# Reading a nanobody's interface with a DnaA domain, swap by swap

The target is the chromosomal replication initiator DnaA C-terminal domain-containing protein from Chloracidobacterium sp.

Target sequence: MLLLPFDADLLLNVIEQVFEMERENFFGSGKNKRIITAKEVFILIGKESGATITEMSRIVGLDQSNAGRRFDAARQKCKTDPEFESTWKKVQEQYKQRIALSHV

Starting nanobody, numbered sequentially along the chain: EVQLLESGGGEVQPGGSLRLSCAASGFNFGIYNMSWYRQAPGKQREWVSEITIGEGTTYAESVKGRFTISRDNAKNTLYLQMSSLRAEDTAVYYCAKRGDGRDDPNSFHWGQGTLVTVKP

Predicted starting complex, target first:
Amino acid sequence: MLLLPFDADLLLNVIEQVFEMERENFFGSGKNKRIITAKEVFILIGKESGATITEMSRIVGLDQSNAGRRFDAARQKCKTDPEFESTWKKVQEQYKQRIALSHV
Amino acid sequence: EVQLLESGGGEVQPGGSLRLSCAASGFNFGIYNMSWYRQAPGKQREWVSEITIGEGTTYAESVKGRFTISRDNAKNTLYLQMSSLRAEDTAVYYCAKRGDGRDDPNSFHWGQGTLVTVKP
């Protein structure tokens, strides 16, 4: 099975729906927990989908070392934070459904 | 309010070139994928090309190698450089933006279109 290309715009649409946030807030300077969580979920699913840390850092506006640390922290949250895990799975399932349909 | 205004269409001979522009306003242009579509008389609107947030590009097979999509985020402008034009490229060309998660995520915002006519 061919690896489906990472579609950042589509993932952001799913994140907007699940987090009930405007995309502009995702890219804004805010540091609230919801925005931080949204970026962590974005990075997790992007890496899972084959994107590099370099590619992810450019999109979310973090330098590469910070993006790598956010990825590692997010992976640990999946194991230790049930709320984070639930949100991440919800976004992952919706993204997988939509990306599969875009390649039919 | 999302607004997309295409320009640069016109008449051209086979083998000629045109550059289309799409001026965007009412949204943060640089954080969305942008696409070109076209609609020939009597046919369904068809996808032509897309440029991603990360500036990756993809093309319909019928235009690959002849058309180049690009963007200038500082000017909120999307471009389509068309070369080696053929009669079958005659169509109204539309700039398109994918909807966001607060609206229907798969609905599109469209410009008014710009007509490209390749004379026989």

Every structure and outcome here is a computer prediction, and none has been measured in a lab.

## CDR1 and CDR3 along the target's helices

The first variant is I31->L, in CDR1. The binder's I31 rests against target residues R23, E24 and F27 and makes a backbone hydrogen bond with R23. Predicted binding is about the same, so the starting design remains the baseline. Leucine keeps all of these contacts, although a few drop away in the other loops. Either aliphatic side chain seems to suit this patch.

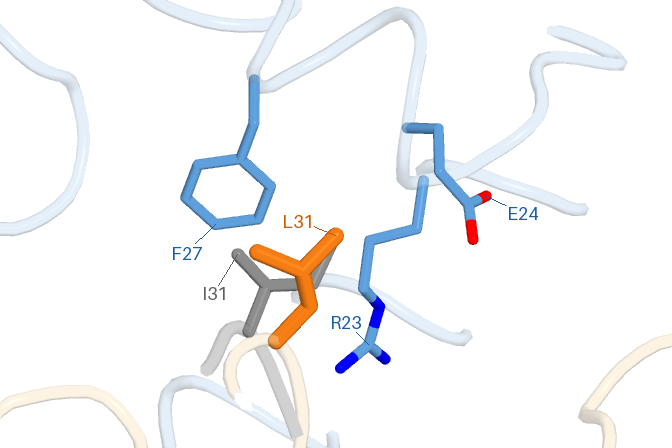
I31->L beside target R23, E24 and F27, with the old side chain in gray, the new one in orange and the target's residues in blue. Only one of the repeated predictions is pictured each time, with dashes for its possible hydrogen bonds; only those that persist from model to model count as bonds in the text.

G99->D changes a CDR3 glycine that has a backbone hydrogen bond with the target's N13. The variant ranks far worse, and the binder can no longer be placed reliably on the target. Aspartate may restrict a loop that relies on glycine's flexibility, or its charge may be unwelcome near the target's acidic D9 and E16.

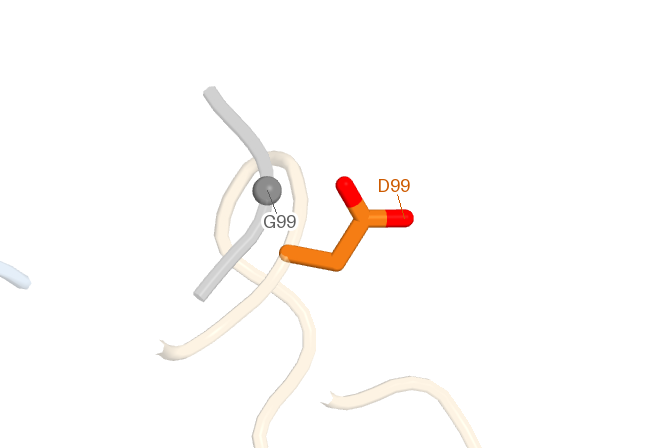
The G99->D swap, with no target residue close enough to be drawn.

R98->S/R102->K alters two CDR3 arginines. The binder's R98 forms salt bridges with target D7 and D9, while R102 lies against target E22 and pairs with its charge. Computed binding goes down sharply, leaving no trustworthy pose. Serine gives up the positive charge and lysine keeps it, so position 98 is the likelier cause, though this variant cannot separate the two.

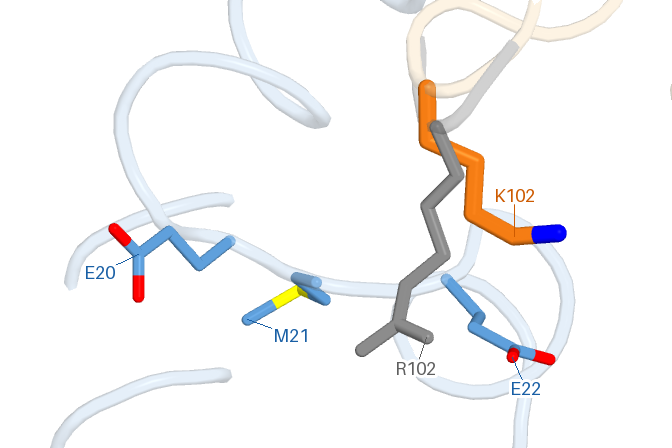
The R102->K swap near target E20, M21 and E22.

R98->K/R102->N reverses the pattern, keeping a positive charge opposite target D7 and D9 and removing the one opposite E22. Predicted binding is much weaker, and the binder's placement is again uncertain. Lysine may be a poor substitute for arginine's broad guanidinium group, which can engage two carboxylates at once, but the asparagine could also contribute.

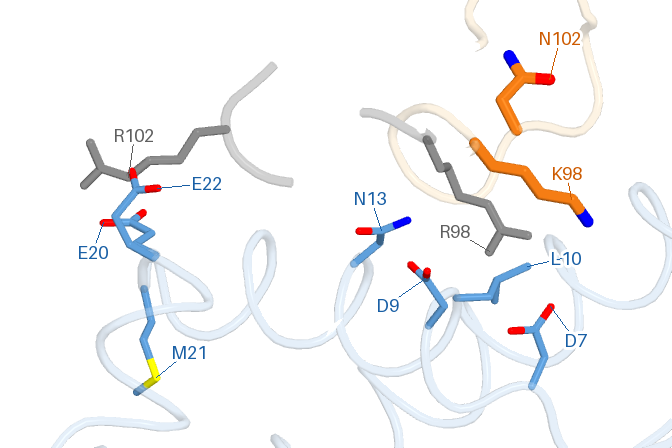
R98->K/R102->N, with target residues including D7, D9 and E22.

## Around the target's D9 and R23

In CDR2, I53->H replaces an isoleucine that sits against the target's A8 and D9. This ranks far below the baseline. With no dependable pose to inspect, one can only infer that a flat, polar ring fits here less well than a branched hydrocarbon.

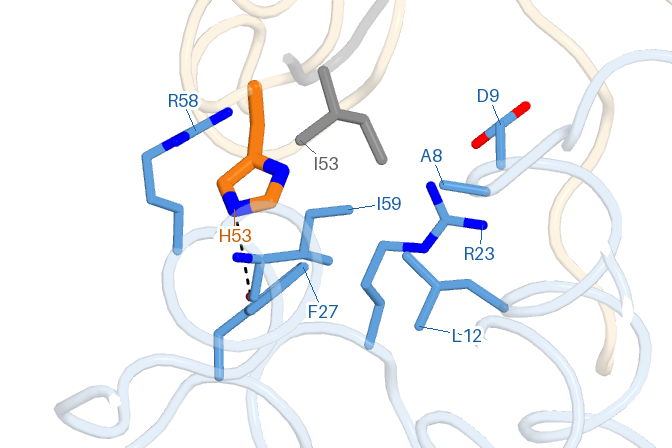
I53->H among target residues including A8, D9, F27 and I59.

The binder's Y32 leans on the target's R23, and Y32->E trades its aromatic ring for a negative charge. Computed binding falls steeply. Glutamate could in principle pair with that arginine, but no convincing complex emerges. The ring may matter as a broad surface for R23 to lie on, and an acid could also be repelled by the target's nearby D9 and E24.

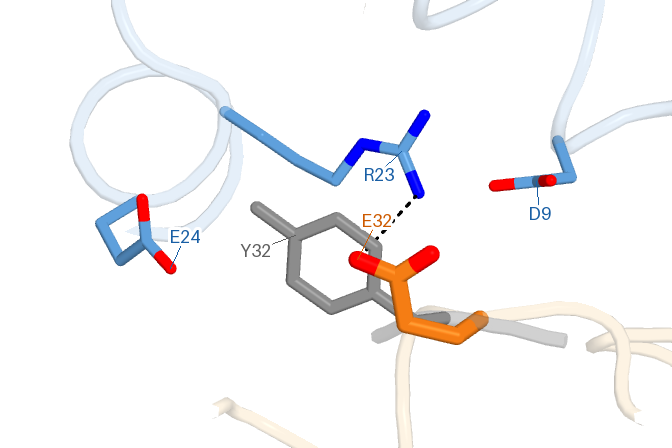
Y32->E with target D9, R23 and E24.

R98->N changes only the binder arginine that bridges target D7 and D9. The variant ranks far worse and has no well-defined pose, so a swap at this position is enough to do the damage alone. Asparagine is short and neutral, and presumably supplies neither the reach nor the charge that the two aspartates favor.

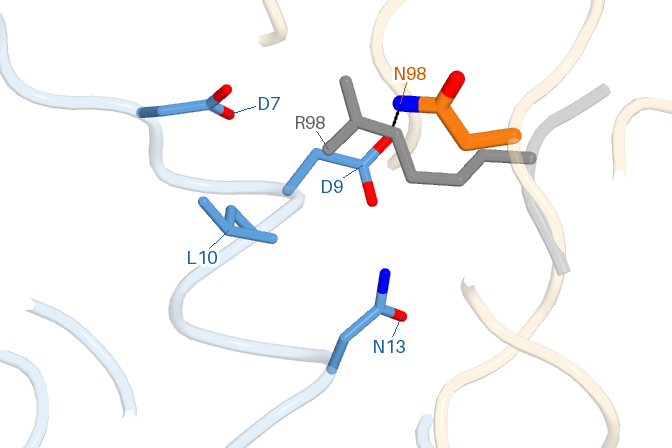
The binder's R98->N with target D7, D9, L10 and N13.

## CDR2 and the charges of CDR3

G54->I/R102->K edits two loops. In CDR2, G54 only grazes the target's R58, while in CDR3, R102 has its salt bridge with target E22. Predicted binding is stronger, and both swaps enter the baseline.

The new I54 nestles against E55, R58 and I59 on a target helix, whereas K102 hardly reaches E22. Elsewhere, binder N28 comes to rest on target E24, binder I53 leaves target A8 and D9, and binder G101 loses its backbone hydrogen bond with target N13. The gain plausibly comes from isoleucine covering I59 and the carbon stems of its charged neighbors, although neither swap is tested alone.

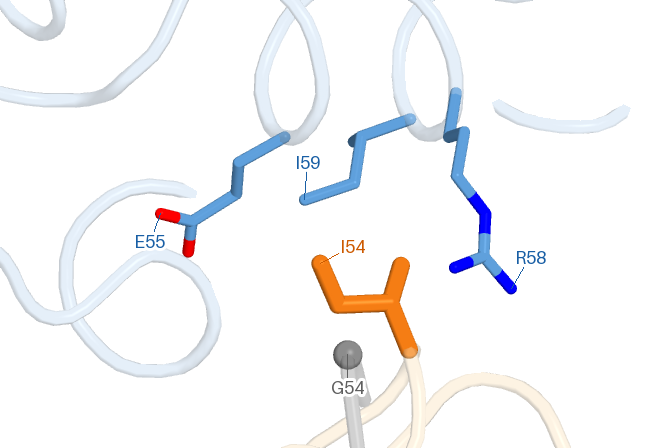
The G54->I swap with target E55, R58 and I59.

Y32->Q/R98->V replaces the binder ring that lies on target R23 and the binder arginine that bridges target D7 and D9, and now also touches L10. Computed binding goes far down, and the pose becomes unreliable. Valine cannot form salt bridges, which could explain the whole result, so the effect of glutamine remains unknown.

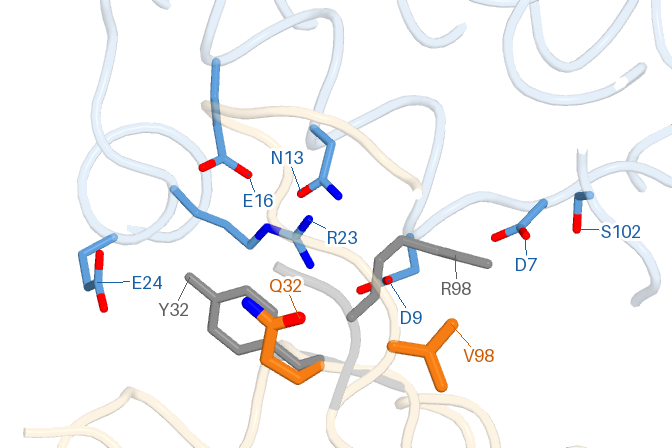
Y32->Q/R98->V laid onto the baseline's pose, with target residues including D7, D9 and R23.

R98->G/D100->G strips two side chains from CDR3: the arginine paired with target D7 and D9, and an aspartate close to the like-charged target E16. It ranks much worse, with no credible placement of the binder. Any relief from repulsion is apparently outweighed by losing the arginine. The resulting run of glycines may also leave the loop too floppy.

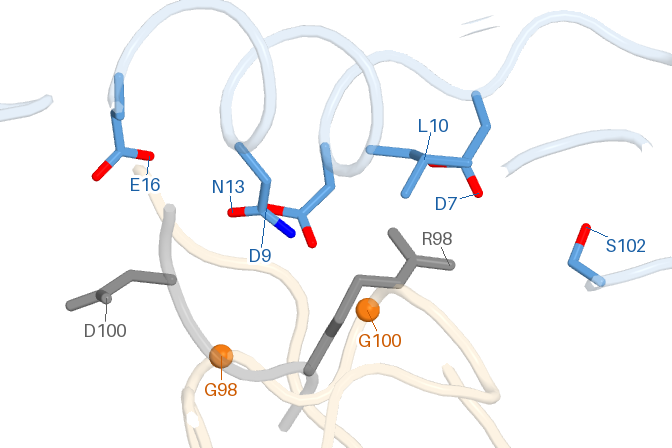
R98->G/D100->G, with target residues including D7, D9 and E16.

In N33->K/R98->K, two binder residues facing the same acidic patch become lysine. N33 touches target D9 and has a backbone hydrogen bond with it, while R98 pairs with both D7 and D9. Predicted binding is far weaker, and the complex is too uncertain to read contacts from. Positive charge alone does not seem to satisfy this patch, though either lysine could be responsible.

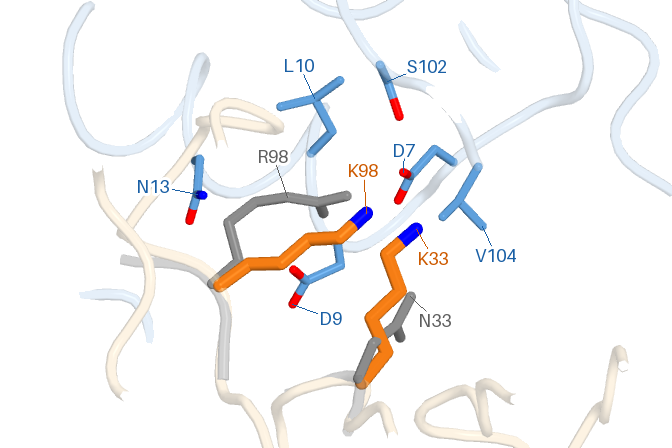
N33->K/R98->K laid onto the baseline's pose, near target D7, D9, L10 and N13.

## Beside the target's F27 and D7

I53->H returns in a different setting, with I54 next door and I53 now resting on the target's F27. It ranks far worse than the baseline. This time there is a pose: histidine touches target F27 and I59 and hydrogen bonds to the backbone of I59. However, binder I31 loses its backbone hydrogen bond with target R23, and I54 lets go of target E55. The ring seems to make its contacts at the expense of the surrounding fit.

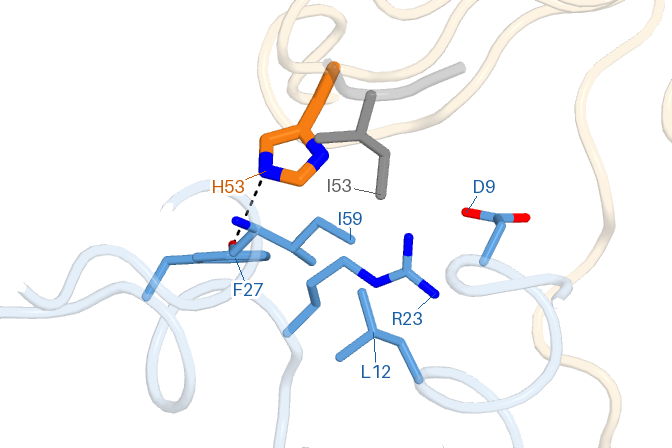
I53->H with target D9, L12, R23, F27 and I59.

E50->W puts a large aromatic group at a CDR2 position that has no consistent contact with the target. Computed binding drops a long way. Tryptophan does reach target D7, and binder N33 gains a hydrogen bond to the same residue, so the contacts do not explain the loss. Perhaps the ring shields a charged aspartate from water, or the glutamate was helping to organize the binder's own loops.

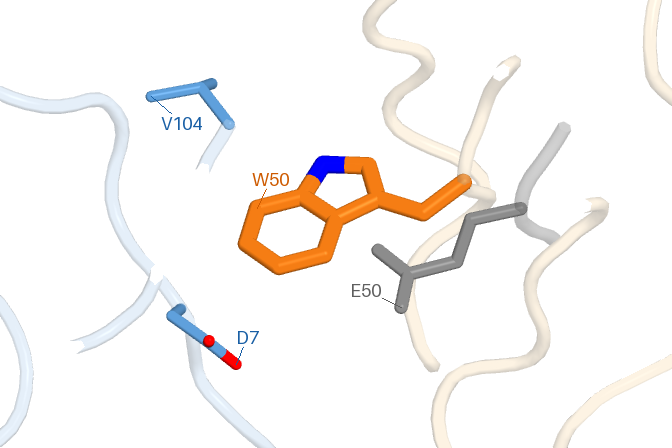
E50->W with target D7 and V104.

I31->W/N33->K enlarges two CDR1 residues: I31, which lies on target R23, E24 and F27, and N33, which lies on target D9. The result is much weaker predicted binding. Yet tryptophan retains the isoleucine's contacts, and lysine keeps hold of D9 while adding a salt bridge with target D7. Binder G101 regains its bond with target N13, though binder N28 loses touch with E24. The contacts offer little explanation, and the bulkier side chains may simply strain the fit.

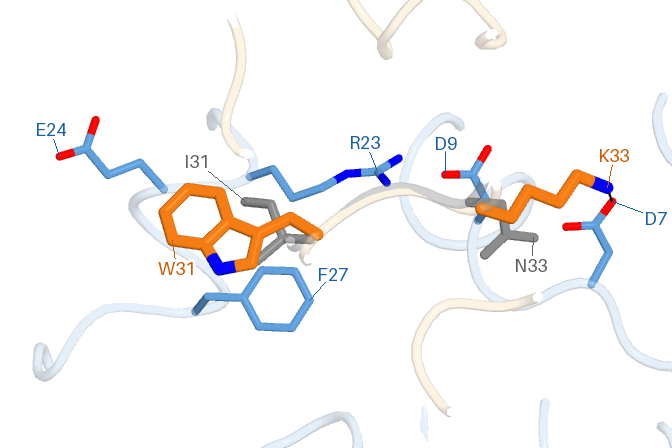
I31->W/N33->K with target D7, D9, R23, E24 and F27.

## The base of CDR3

F108->K changes a CDR3 phenylalanine that makes no lasting contact with the target. The variant ranks better and becomes the baseline. Lysine makes no steady contact either, so nothing at the interface accounts for the gain. It may influence the loop's shape, or make the binder's overall charge a better match for an acidic site.

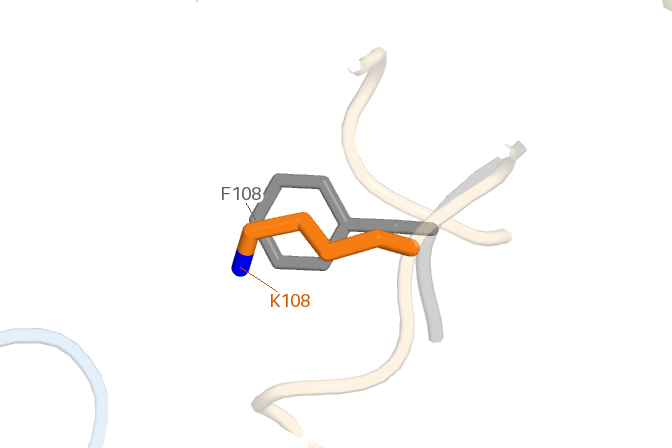
The F108->K swap, with no target residue near enough to be drawn.

I31->L/R98->M edits the binder residue on target R23, E24 and F27 together with the one bridging target D7 and D9. Computed binding goes down heavily, and no reliable pose remains. Leucine at 31 was neutral in the starting design, which points to the methionine. It has much of arginine's length but no charge, suggesting that reach alone is insufficient.

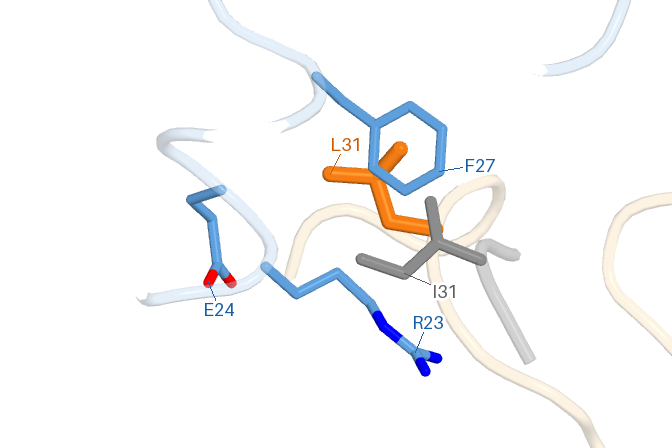
The I31->L swap with target R23, E24 and F27.

R98->S now appears alone, replacing the binder arginine that pairs with target D7 and D9 and touches L10. Predicted binding is far weaker, and the binder finds no settled position. A small hydroxyl side chain presumably cannot stand in for the salt bridges, which supports the suspicion about serine in the earlier R98->S/R102->K variant.

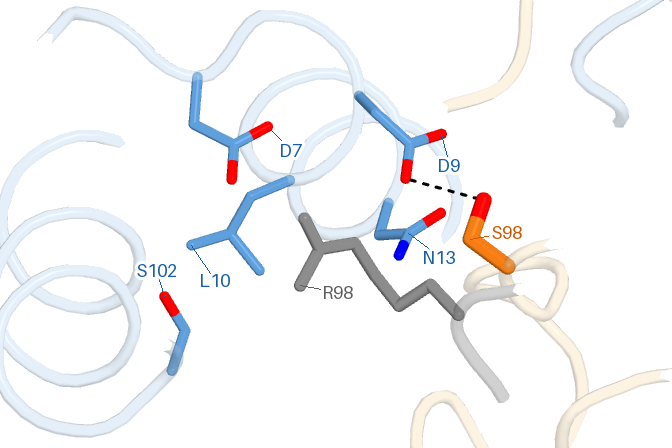
The binder's R98->S with target D7, D9, L10, N13 and S102.

## Around the target's E24, R23 and N13

N28->T changes the CDR1 asparagine that rests against the target's E24. Computed binding goes up, and the swap is carried forward. Threonine stays against E24 and adds a hydrogen bond to it. The likely reason is geometry, with its hydroxyl better placed to meet the glutamate than asparagine's amide was.

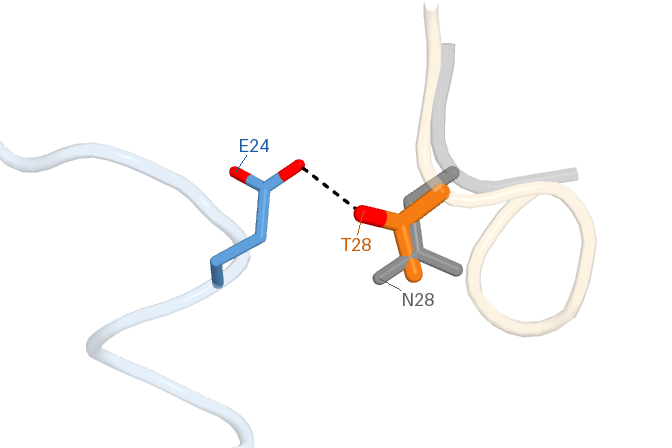
N28->T beside target E24.

Y32->W/G99->N enlarges the binder ring on target R23 and adds a side chain to the glycine bonded with target N13. This variant ranks worse, so the baseline stands. Both original contacts survive, and binder R98 now touches N13. However, that arginine also comes close to the target's own R98, and binder D100 is again near target E16. These like-charge pairings suggest an unfavorable shift in CDR3, though the effect cannot be assigned to either swap.

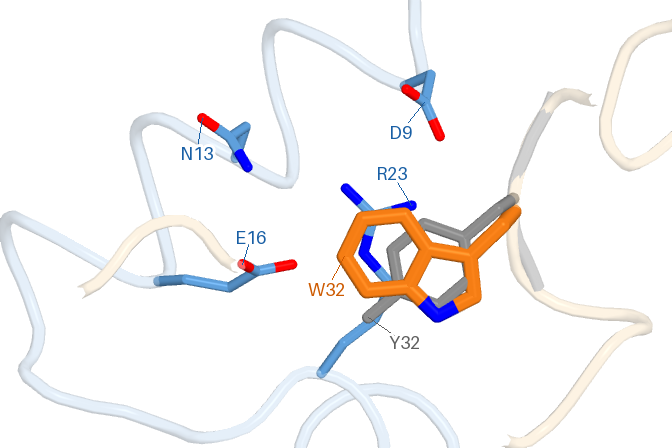
The Y32->W swap with target D9, N13, E16 and R23.

## The whole interface

The best design of the series carries N28->T/G54->I/R102->K/F108->K. It ranks far better than the start, and its interface is predicted with confidence.

Final sequence: EVQLLESGGGEVQPGGSLRLSCAASGFTFGIYNMSWYRQAPGKQREWVSEITIIEGTTYAESVKGRFTISRDNAKNTLYLQMSSLRAEDTAVYYCAKRGDGKDDPNSKHWGQGTLVTVKP

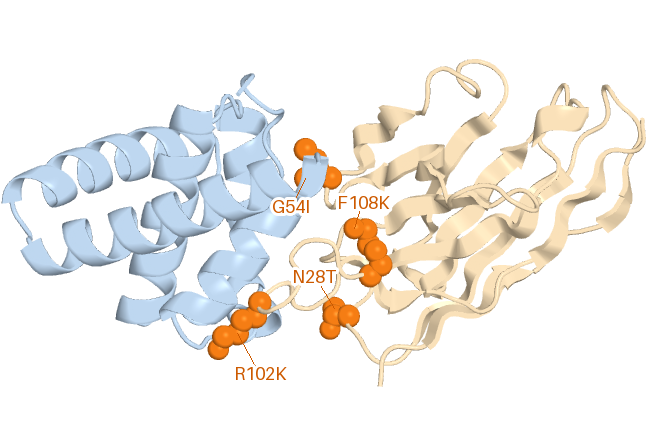
The final complex, with the target in pale blue, the binder in pale orange and the side chains that differ from the start as orange spheres.

Above all, the predictions favor arginine at binder position 98, where it bridges the target's D7 and D9 and touches L10. Every variant that replaces it ranks far worse. Asparagine and serine show this alone, while lysine, methionine, valine and glycine appear only alongside other swaps.

Around that anchor, they favor medium-sized hydrophobic side chains: isoleucine or leucine at 31 for the target's R23, E24 and F27, isoleucine at 53 for F27, and probably isoleucine at 54 for E55, R58 and I59. The binder's Y32 offers an aromatic face to target R23, and its P105 rests on the target's R98 and L101.

The preferred hydrogen bonds come from small residues. Binder T28 bonds to target E24, while N33 and G99 make backbone bonds with target D9 and N13, respectively. Lysine is favored over phenylalanine at binder position 108 without any steady contact, and the best design manages without a salt bridge from position 102 to target E22.

The predictions argue against acids at binder positions 32 and 99, histidine at 53 and tryptophan at 50. Lysine at 33 is suspect too, although it is never tested alone. Extra contacts are no guarantee on this target, since several variants add them and still have much weaker predicted binding.